User: The target is a WG repeat-containing protein from Flavobacteriales: MKNLVVLTFVFFSQLFFAQYQKVYKYDEYNQGWALVKTSSGTFGFIDKQKKVIVQPIYSKIEKFGVLDGNFALVKTISDGYGLIDRFGKEVVPAIYSKIEKFDAVKKDWALVKSRTDHYGFLDRTGKEVIPATYTLEEIKAKFQ

The starting design is a 90-residue minibinder: NKEQELLELMLQQYMYQLGPIIEYYKEKIKEYKEKGMKKALKHLKEIAKAAAKEYIEMIKELIKSPLIKEENKKKGKELIKEFEDLMKEN

Computed backbone of the complex, before any changes:
């Protein structure tokens, strides 16, 4: 059975939307990238050839370096948080209600909170090294 | 027509958000099954449903509009069905 979701992702790289409401200056977030805003008020990035690097589906994109030097925090219109890398890949899908700074609790890990108020940790590859299935008390017991 | 263009853009945006969620949880469900984590698998599916809920609701509302092209309504329905089937899978 063909995976419909795979077909949807193949269309990401081929999708060209109507003209942007606004195209910001290049190099503000990452070298060679310009932030763009759609008529629906969402943000993404294009390169100098106007090719889409980050699909304009986010209600907010923070600067690189806030959570980690290699990631920018992204927020969806549904208030989910995820991470994009400096190559434009969504390394962490926007499924968390909160993503904390790396290195705050344990070196190379970032505390995450699921939408069901469960906690876990991501590593810098975006992998849940501690699944987001623990209560706050359980996480505190692990790292007191 | 600007209204049609806006609604089509919104539909595409919700589908682009739902798609990665489906792929992520497909991989996590496979992992939990391989590790025999039966109780945690049920919990994982509840988390996935919570993550996808608003996107599915918005896609369902958007595809009711006569301004959305039939081919895009079909794509939206198929994506939702894929998620629902994933939640029912053993």

Where do they meet?

Model: All structures and binding outcomes here are computed predictions, not measurements. On binder helix 1, Leu6 rests on target Ser40, Gln13 hydrogen-bonds to target Ser40, Thr42 and the Pro56 backbone, and Ile21, Tyr24 and Tyr25 gather around target Ile95. Helix 2 runs from His43, against target His118 and Thr133, to Tyr55, against target Ser78. Each candidate is made from the best design so far, the template, and compared with it. Residues belong to the binder unless marked as the target's.

User: With threonine in place of Gln17 and arginine in place of Met58, does the candidate retain less affinity than the start?

Model: No, it is predicted to hold more, and it becomes the template. Gln17 lies against target Ile57 and Thr76, which the shorter threonine only grazes. On helix 2, Met58 has no stable partner, whereas arginine reaches target Ile77. That gain may outweigh losses elsewhere, including the hydrogen bond from Tyr24 to target Glu128, but neither substitution can be credited alone.

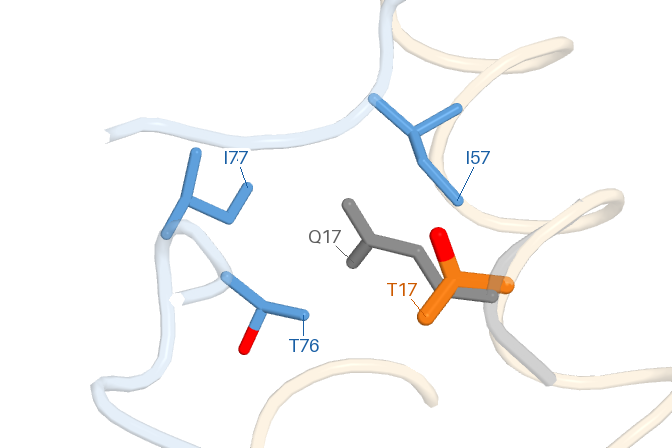
Threonine in place of Gln17 near target Ile57, Thr76 and Ile77, with the old side chain gray, the new one orange and target residues blue. In every panel, a dashed line is a polar contact in that particular model; the discussion ignores those that don't recur across predictions.

User: True or false: arginine in place of Met15, alanine in place of Tyr25 and asparagine in place of Glu78 would outperform the template.

Model: False, predicted binding is far weaker. The candidate cannot be placed reliably on the target. In the template, Tyr25 leans on target Ile95, while Met15 and Glu78 make no lasting contact. The contacts do not reveal which change is responsible.

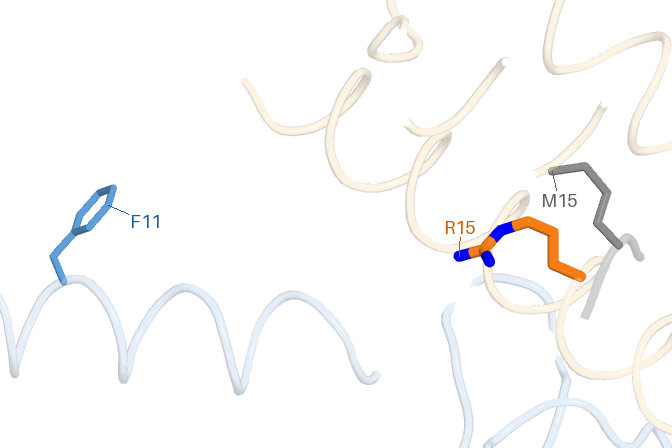
Arginine in place of Met15, with target Phe11.

User: Should lysine in place of Leu6 be avoided?

Model: Yes, predicted binding drops sharply. Leucine sits against target Ser40, in a loop, and with lysine no dependable pose emerges. This suggests that the spot suits a nonpolar side chain better than a charged one, even though the partner is polar.

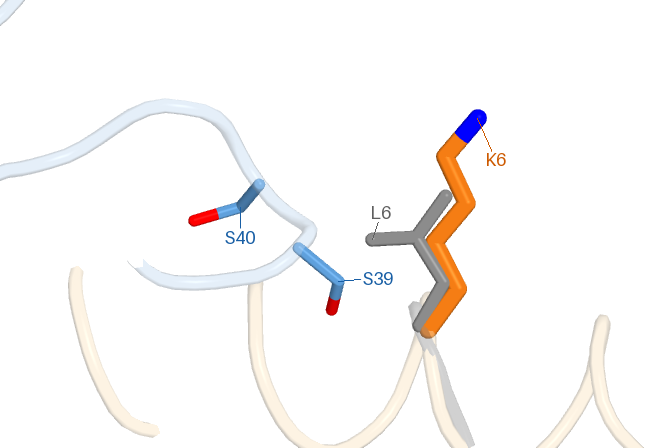
Lysine in place of Leu6, overlaid on the template's pose, with target Ser39 and Ser40.

User: Does leucine in place of Gln13, with valine in place of Ile21, leave less affinity?

Model: Yes, far less is predicted. The binder's placement becomes uncertain. In the template, Gln13 hydrogen-bonds to target Thr38, Ser40, Thr42 and the Pro56 backbone, which a leucine side chain cannot do. Valine also has less reach than Ile21 toward target Ile95, so either change could contribute.

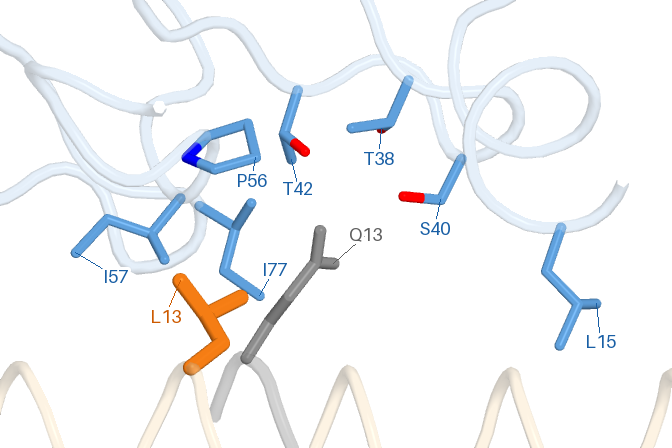
Leucine in place of Gln13, with target Thr38, Ser40, Thr42, Pro56 and Ile57.

User: True or false: tyrosine in place of Leu9 would bind better than the template.

Model: False, it is expected to underperform. Leu9 only brushes target Thr38, Ser39 and Ser40. With tyrosine the binder docks differently, the new residue hydrogen-bonding to target Glu128 and lying on target Ala132 and Thr133. The ring may fit the original arrangement poorly, and its new contacts belong to a less favorable one.

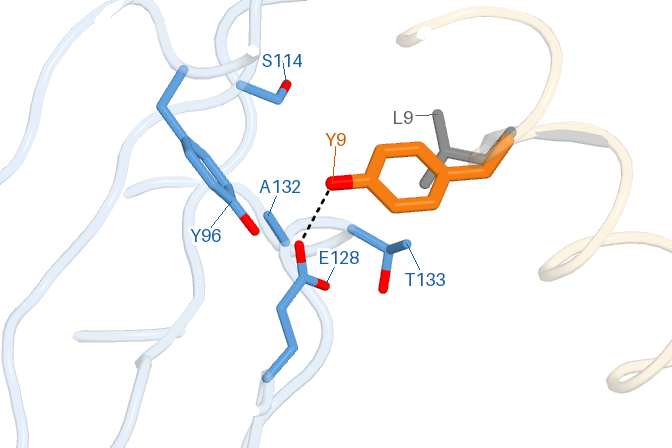
Tyrosine in place of Leu9, with the template overlaid on the candidate's pose near target Glu128, Ala132 and Thr133.

User: Should aspartate in place of Glu54 be avoided?

Model: No, it boosts predicted binding and is carried forward. Both acids sit on helix 2 against target Ser78, and elsewhere Tyr16 loses touch with target Phe12. A shorter side chain may settle more easily beside the serine, but the contacts do not explain the gain.

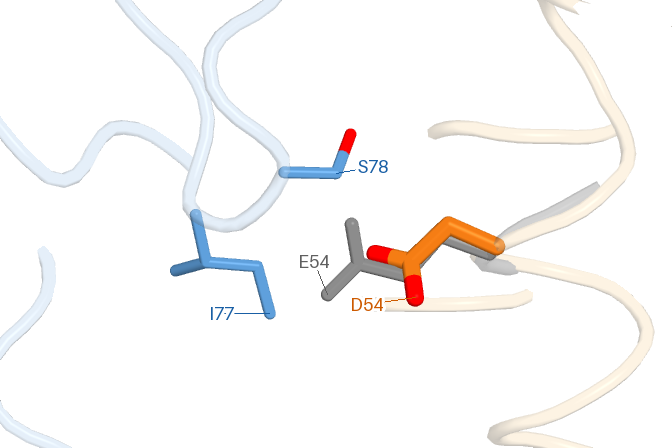
Aspartate in place of Glu54, with target Ile77 and Ser78.

User: Does the candidate with methionine in place of Gln12 retain less affinity?

Model: Yes, it is predicted to retain less. Either side chain lies against target Phe16. Gln13 and Thr17 gain packing on target Thr42 and Thr76 respectively, while Arg58 leaves target Ile77. The cause is unclear, but a greasier side chain beside an aromatic ring is no guarantee of improvement.

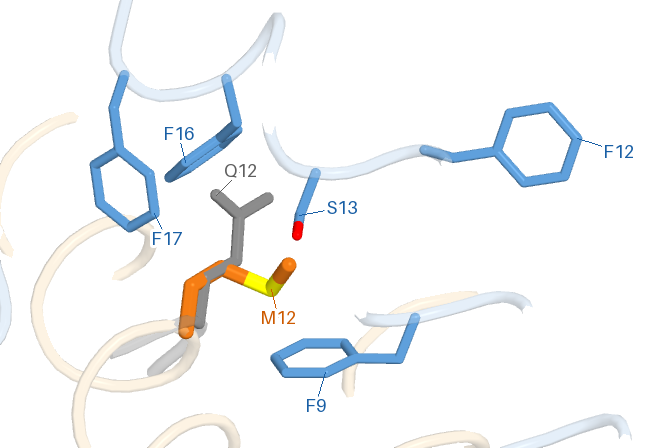
Methionine in place of Gln12, with target Phe12, Phe16 and Phe17.

User: True or false: leucine in place of Tyr14, methionine in place of Tyr32 and serine in place of Glu46 would outperform the template.

Model: False, modelled binding is weaker. Leucine keeps the contact Tyr14 makes with target Ile77, but the light touches of Tyr32 on target Glu128 and Pro131, and of Glu46 on target Thr116, disappear. Despite some added packing along helix 1, Gln13 loses its bond to target Thr38 and Asp54 leaves target Ser78. No single substitution can be blamed.

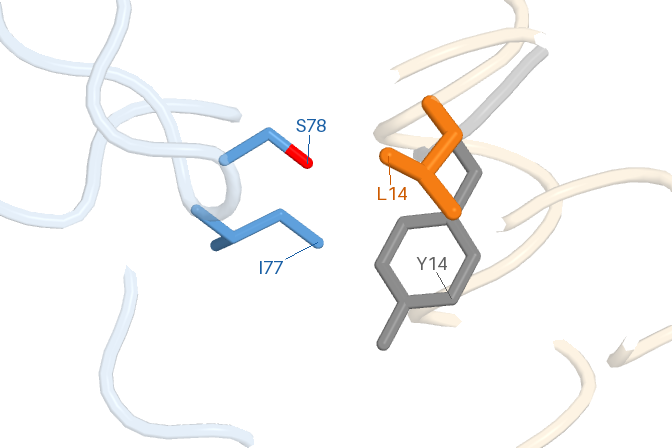
Leucine in place of Tyr14, with target Ile77 and Ser78.

User: Should the combination of valine in place of Ala40, phenylalanine in place of His43 and asparagine in place of Ile47 be avoided?

Model: No, predicted binding improves, and all three join the template. Valine reaches target Pro131, where alanine has no steady contact. Phenylalanine keeps the histidine's contact with target Thr133 and adds target His118. Ile47 merely rests on target Ser114 and Thr116, whereas asparagine hydrogen-bonds to both and to the backbone of target Ala132. Helix 2 plausibly benefits from fuller packing and from an amide facing hydroxyl groups, though the shares cannot be separated.

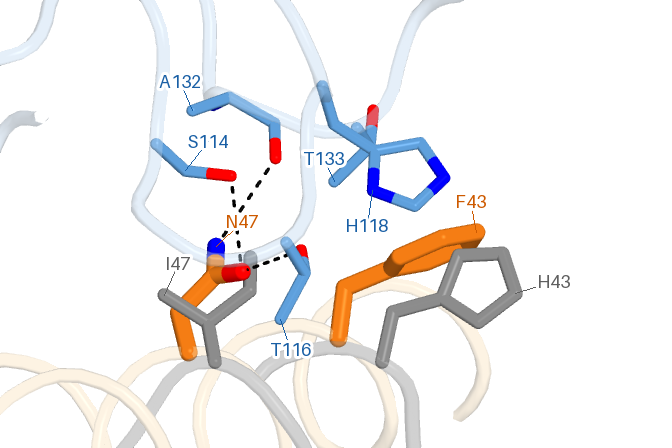
Asparagine in place of Ile47 and phenylalanine in place of His43, with target Ser114, Thr116, His118, Ala132 and Thr133.

User: Is affinity lower with tyrosine in place of Gln13, tryptophan in place of Tyr32 and asparagine in place of Lys75?

Model: Yes, it is predicted to be much lower. Tyrosine lies on target Pro56 and Ile57 without any of the glutamine's hydrogen bonds, the binder shifts, and Tyr55 parts from target Ile77. Tryptophan firms up a faint contact with target Pro131, and position 75 on helix 3 stays out of the interface. The lost Gln13 network is a likely cause, though not an isolated one.

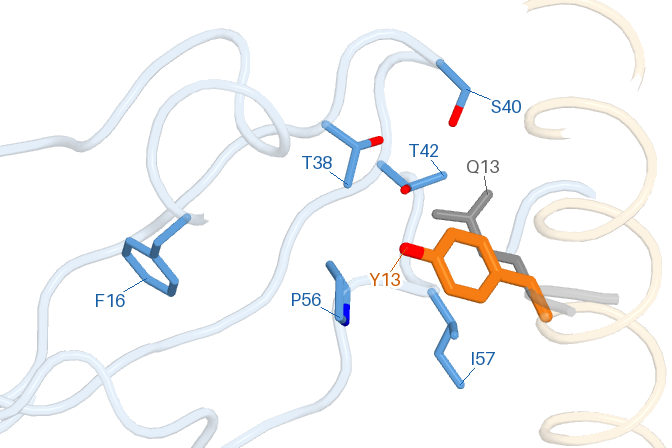
Tyrosine in place of Gln13, with target Thr38, Ser40, Thr42, Pro56 and Ile57.

User: True or false: arginine in place of Tyr16, tryptophan in place of Phe43 and methionine in place of Ala51 would beat the template.

Model: False, it falls far behind in predicted binding. No trustworthy pose remains. In the template, Tyr16 meets target Gln55, Phe43 meets target His118 and Thr133, and Ala51 meets target Ile95. The added charge or the added bulk could upset that fit.

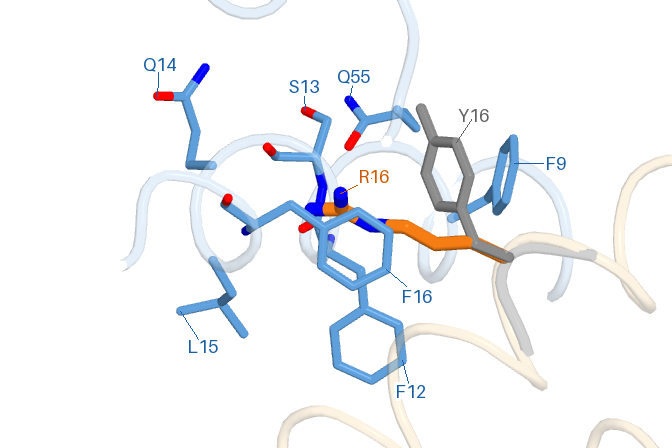
Arginine in place of Tyr16, overlaid on the template's pose, with target Phe12, Leu15, Phe16 and Gln55.

User: Should arginine in place of Leu6, with glutamine in place of Ala51, be avoided?

Model: Yes, computed binding falls steeply. The binder adopts another pose. Position 6 moves from target Ser39 and Ser40 to target Pro131 and Thr133. Position 51 leaves target Ile95 for target Ile57 and Ile77, hydrogen-bonding to the backbone of target Ile57. This fits the idea that position 6 tolerates positive charge poorly, although glutamine may contribute.

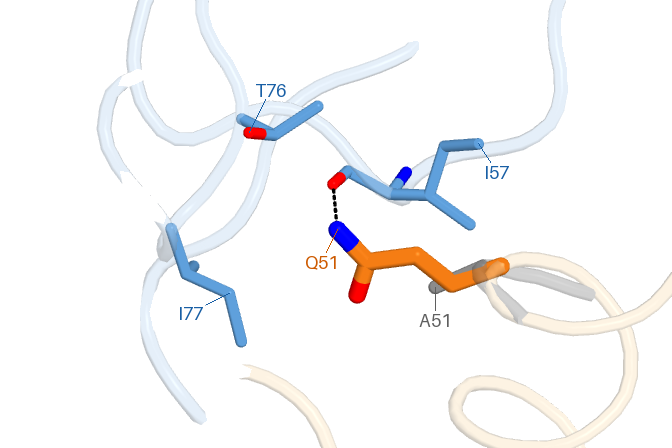
Glutamine in place of Ala51, with the template overlaid on the candidate's pose near target Ile57, Thr76 and Ile77.

User: Does glutamate in place of Lys26, with leucine in place of Asn72, leave less affinity?

Model: No, predicted affinity is about the same, so the template stays. Neither original residue engages the target steadily. Glutamate just grazes target Lys2, and leucine on helix 3 finds no partner. Changes elsewhere may cancel: Met15 and Tyr16 pick up target Phe9, while Tyr55 loses contacts with target Thr76 and Ile77.

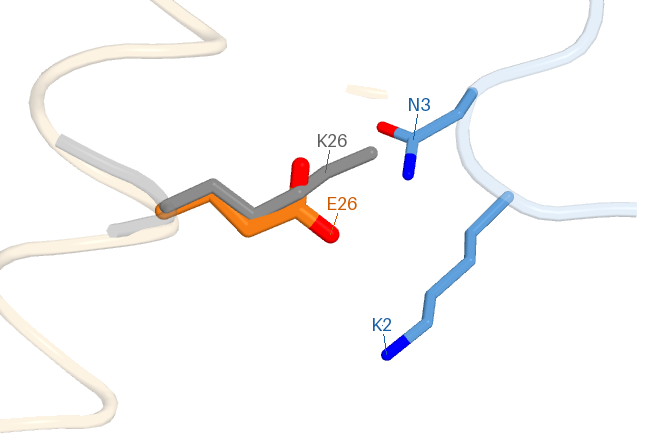
Glutamate in place of Lys26, with target Lys2 and Asn3.

User: True or false: isoleucine in place of Gly19 would outperform the template.

Model: False, the two roughly tie in predicted binding, and glycine stays. Isoleucine gives this previously unengaged position on helix 1 contacts with target Val5, Thr8 and Phe9. Extra packing on the target's N-terminal stretch seems to be worth little.

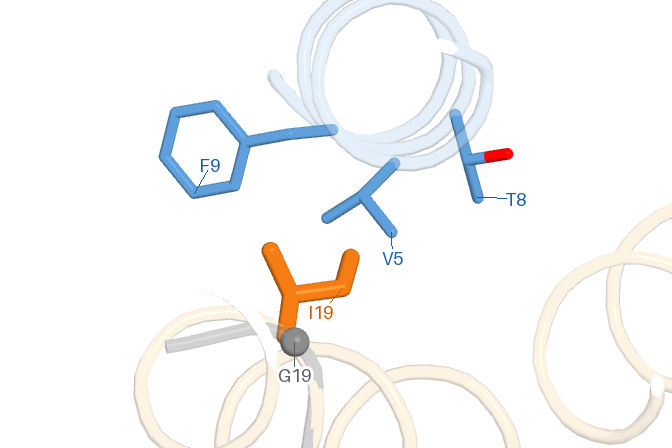
Isoleucine in place of Gly19, with target Val5, Thr8 and Phe9.

User: Should tryptophan in place of Gln12 be avoided?

Model: Yes, a large drop in binding is predicted. In this template Gln12 touches target Leu15, whereas tryptophan holds no stable contact. The binder shifts, costing Gln13 its bond to target Thr38 and Tyr55 its bond to the backbone of target Ile77. Taken with the methionine result, this suggests that position 12 prefers a polar amide to a hydrophobic group.

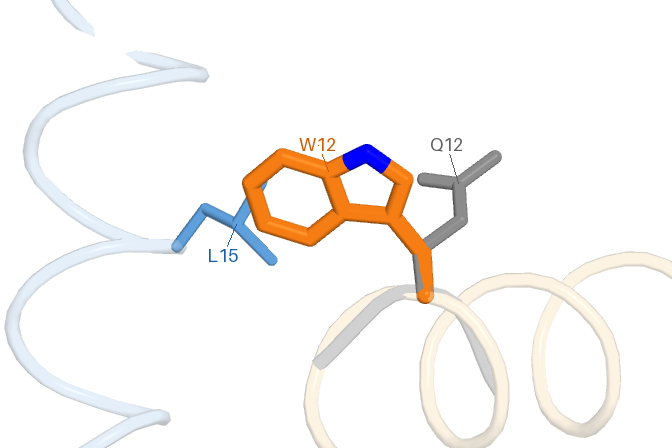
Tryptophan in place of Gln12, with the template overlaid on the candidate's pose near target Leu15.

User: Does the candidate with tryptophan in place of both Gly19 and Ala51 retain less affinity?

Model: Yes, it is expected to retain less. Trp19 gains target Phe9. Where Ala51 meets only target Ile95, Trp51 also spreads over target Asp79, Gly80, Tyr96, Ser97 and Arg115. However, Asn47 and Tyr55 lose their hydrogen bonds to the target's backbone, so the large ring may gain its contacts at its neighbors' expense.

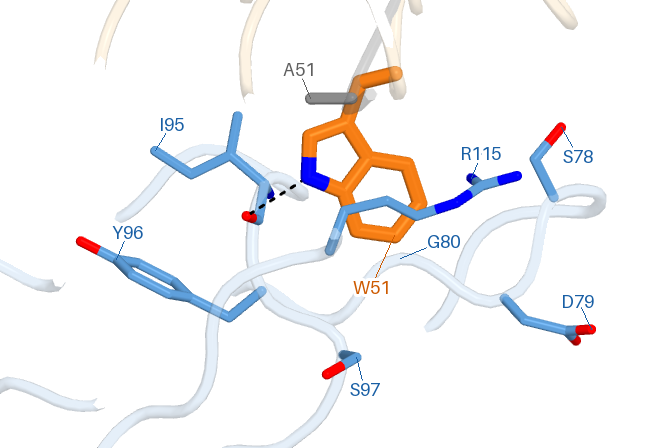
Tryptophan in place of Ala51, with target Asp79, Gly80, Ile95, Tyr96, Ser97 and Arg115.

User: True or false: glycine in place of Tyr25 would bind better than the template.

Model: False, they are predicted to be about level, and tyrosine stays. Its contact with target Ile95 vanishes, and Asn47 trades its hydrogen bonds for others to the backbone of target Ile95 and Arg115. The ring appears dispensable in this template, which cautions against blaming the earlier alanine at this position for that candidate's drop.

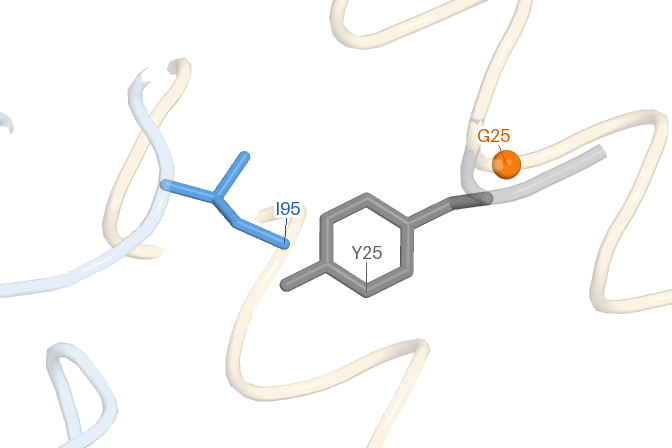
Glycine in place of Tyr25, with target Ile95.

User: Should lysine in place of Leu6, with leucine in place of Ala51, be avoided?

Model: Yes, modelled binding is far weaker. Lysine gives up the contacts of Leu6 with target Ser39 and Ser40. Leu51 keeps target Ile95 and adds target Arg115, but Asn47 and Tyr55 again lose their bonds to the target's backbone. Since lysine alone is very costly in an earlier template, the role of Leu51 is uncertain.

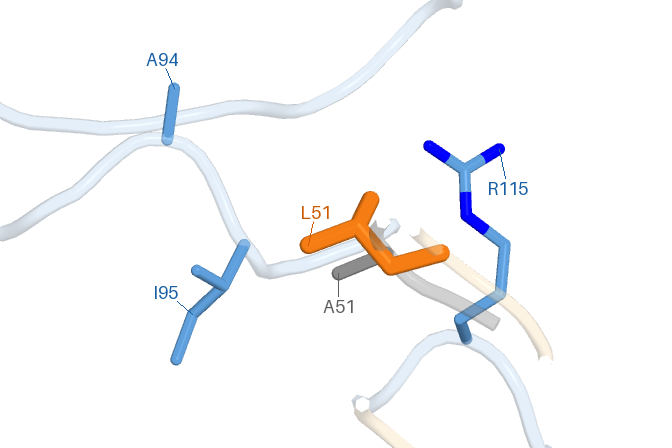
Leucine in place of Ala51, with target Ala94, Ile95 and Arg115.

User: Which design ranks highest overall?

Model: The one carrying Thr17, Val40, Phe43, Asn47, Asp54 and Arg58. It is predicted to bind far better than the start, with a confidently modelled interface. Its sequence is: NKEQELLELMLQQYMYTLGPIIEYYKEKIKEYKEKGMKKVLKFLKENAKAAAKDYIERIKELIKSPLIKEENKKKGKELIKEFEDLMKEN

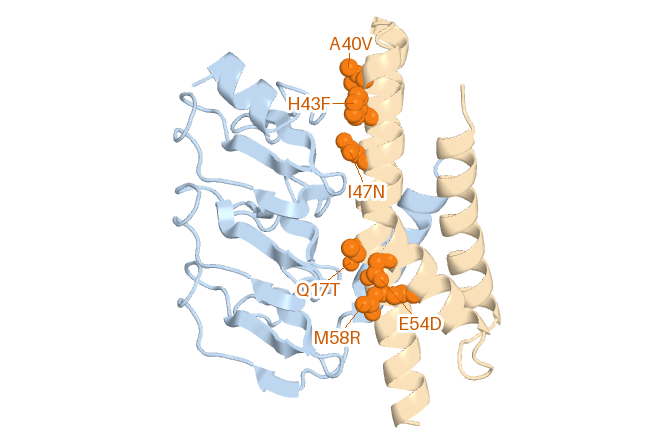
The whole final complex, with the target pale blue, the binder pale orange and side chains that differ from the start as orange spheres.

User: What does this target want from a binder?

Model: On helix 1, the predictions favor nonpolar Leu6 against target Ser39 and Ser40, glutamine at position 12, and the Gln13 amide bonded to target Thr38, Ser40, Thr42 and the Pro56 backbone. Tyr14 covers target Ile77, and Ile21 and Tyr24 cover target Ile95.

On helix 2, they favor hydrophobic Val40 and Phe43 over target Pro131, His118 and Thr133, polar Asn47 facing target Ser114 and Thr116, and small Ala51 beside target Ile95. Asp54, Tyr55 and Arg58 line target Thr76 to Ser78. Of the substitutions kept, only Asp54 is supported on its own.

The predictions disfavor positive charge at position 6, tyrosine at 9, and methionine or tryptophan at 12. Replacing Gln13 or enlarging Ala51 also looks costly, although that evidence comes from combined substitutions. Positions 19, 25, 26 and 72 show some latitude. Overall, preserving the pose and its hydrogen bonds appears to matter more for predicted binding than adding contacts.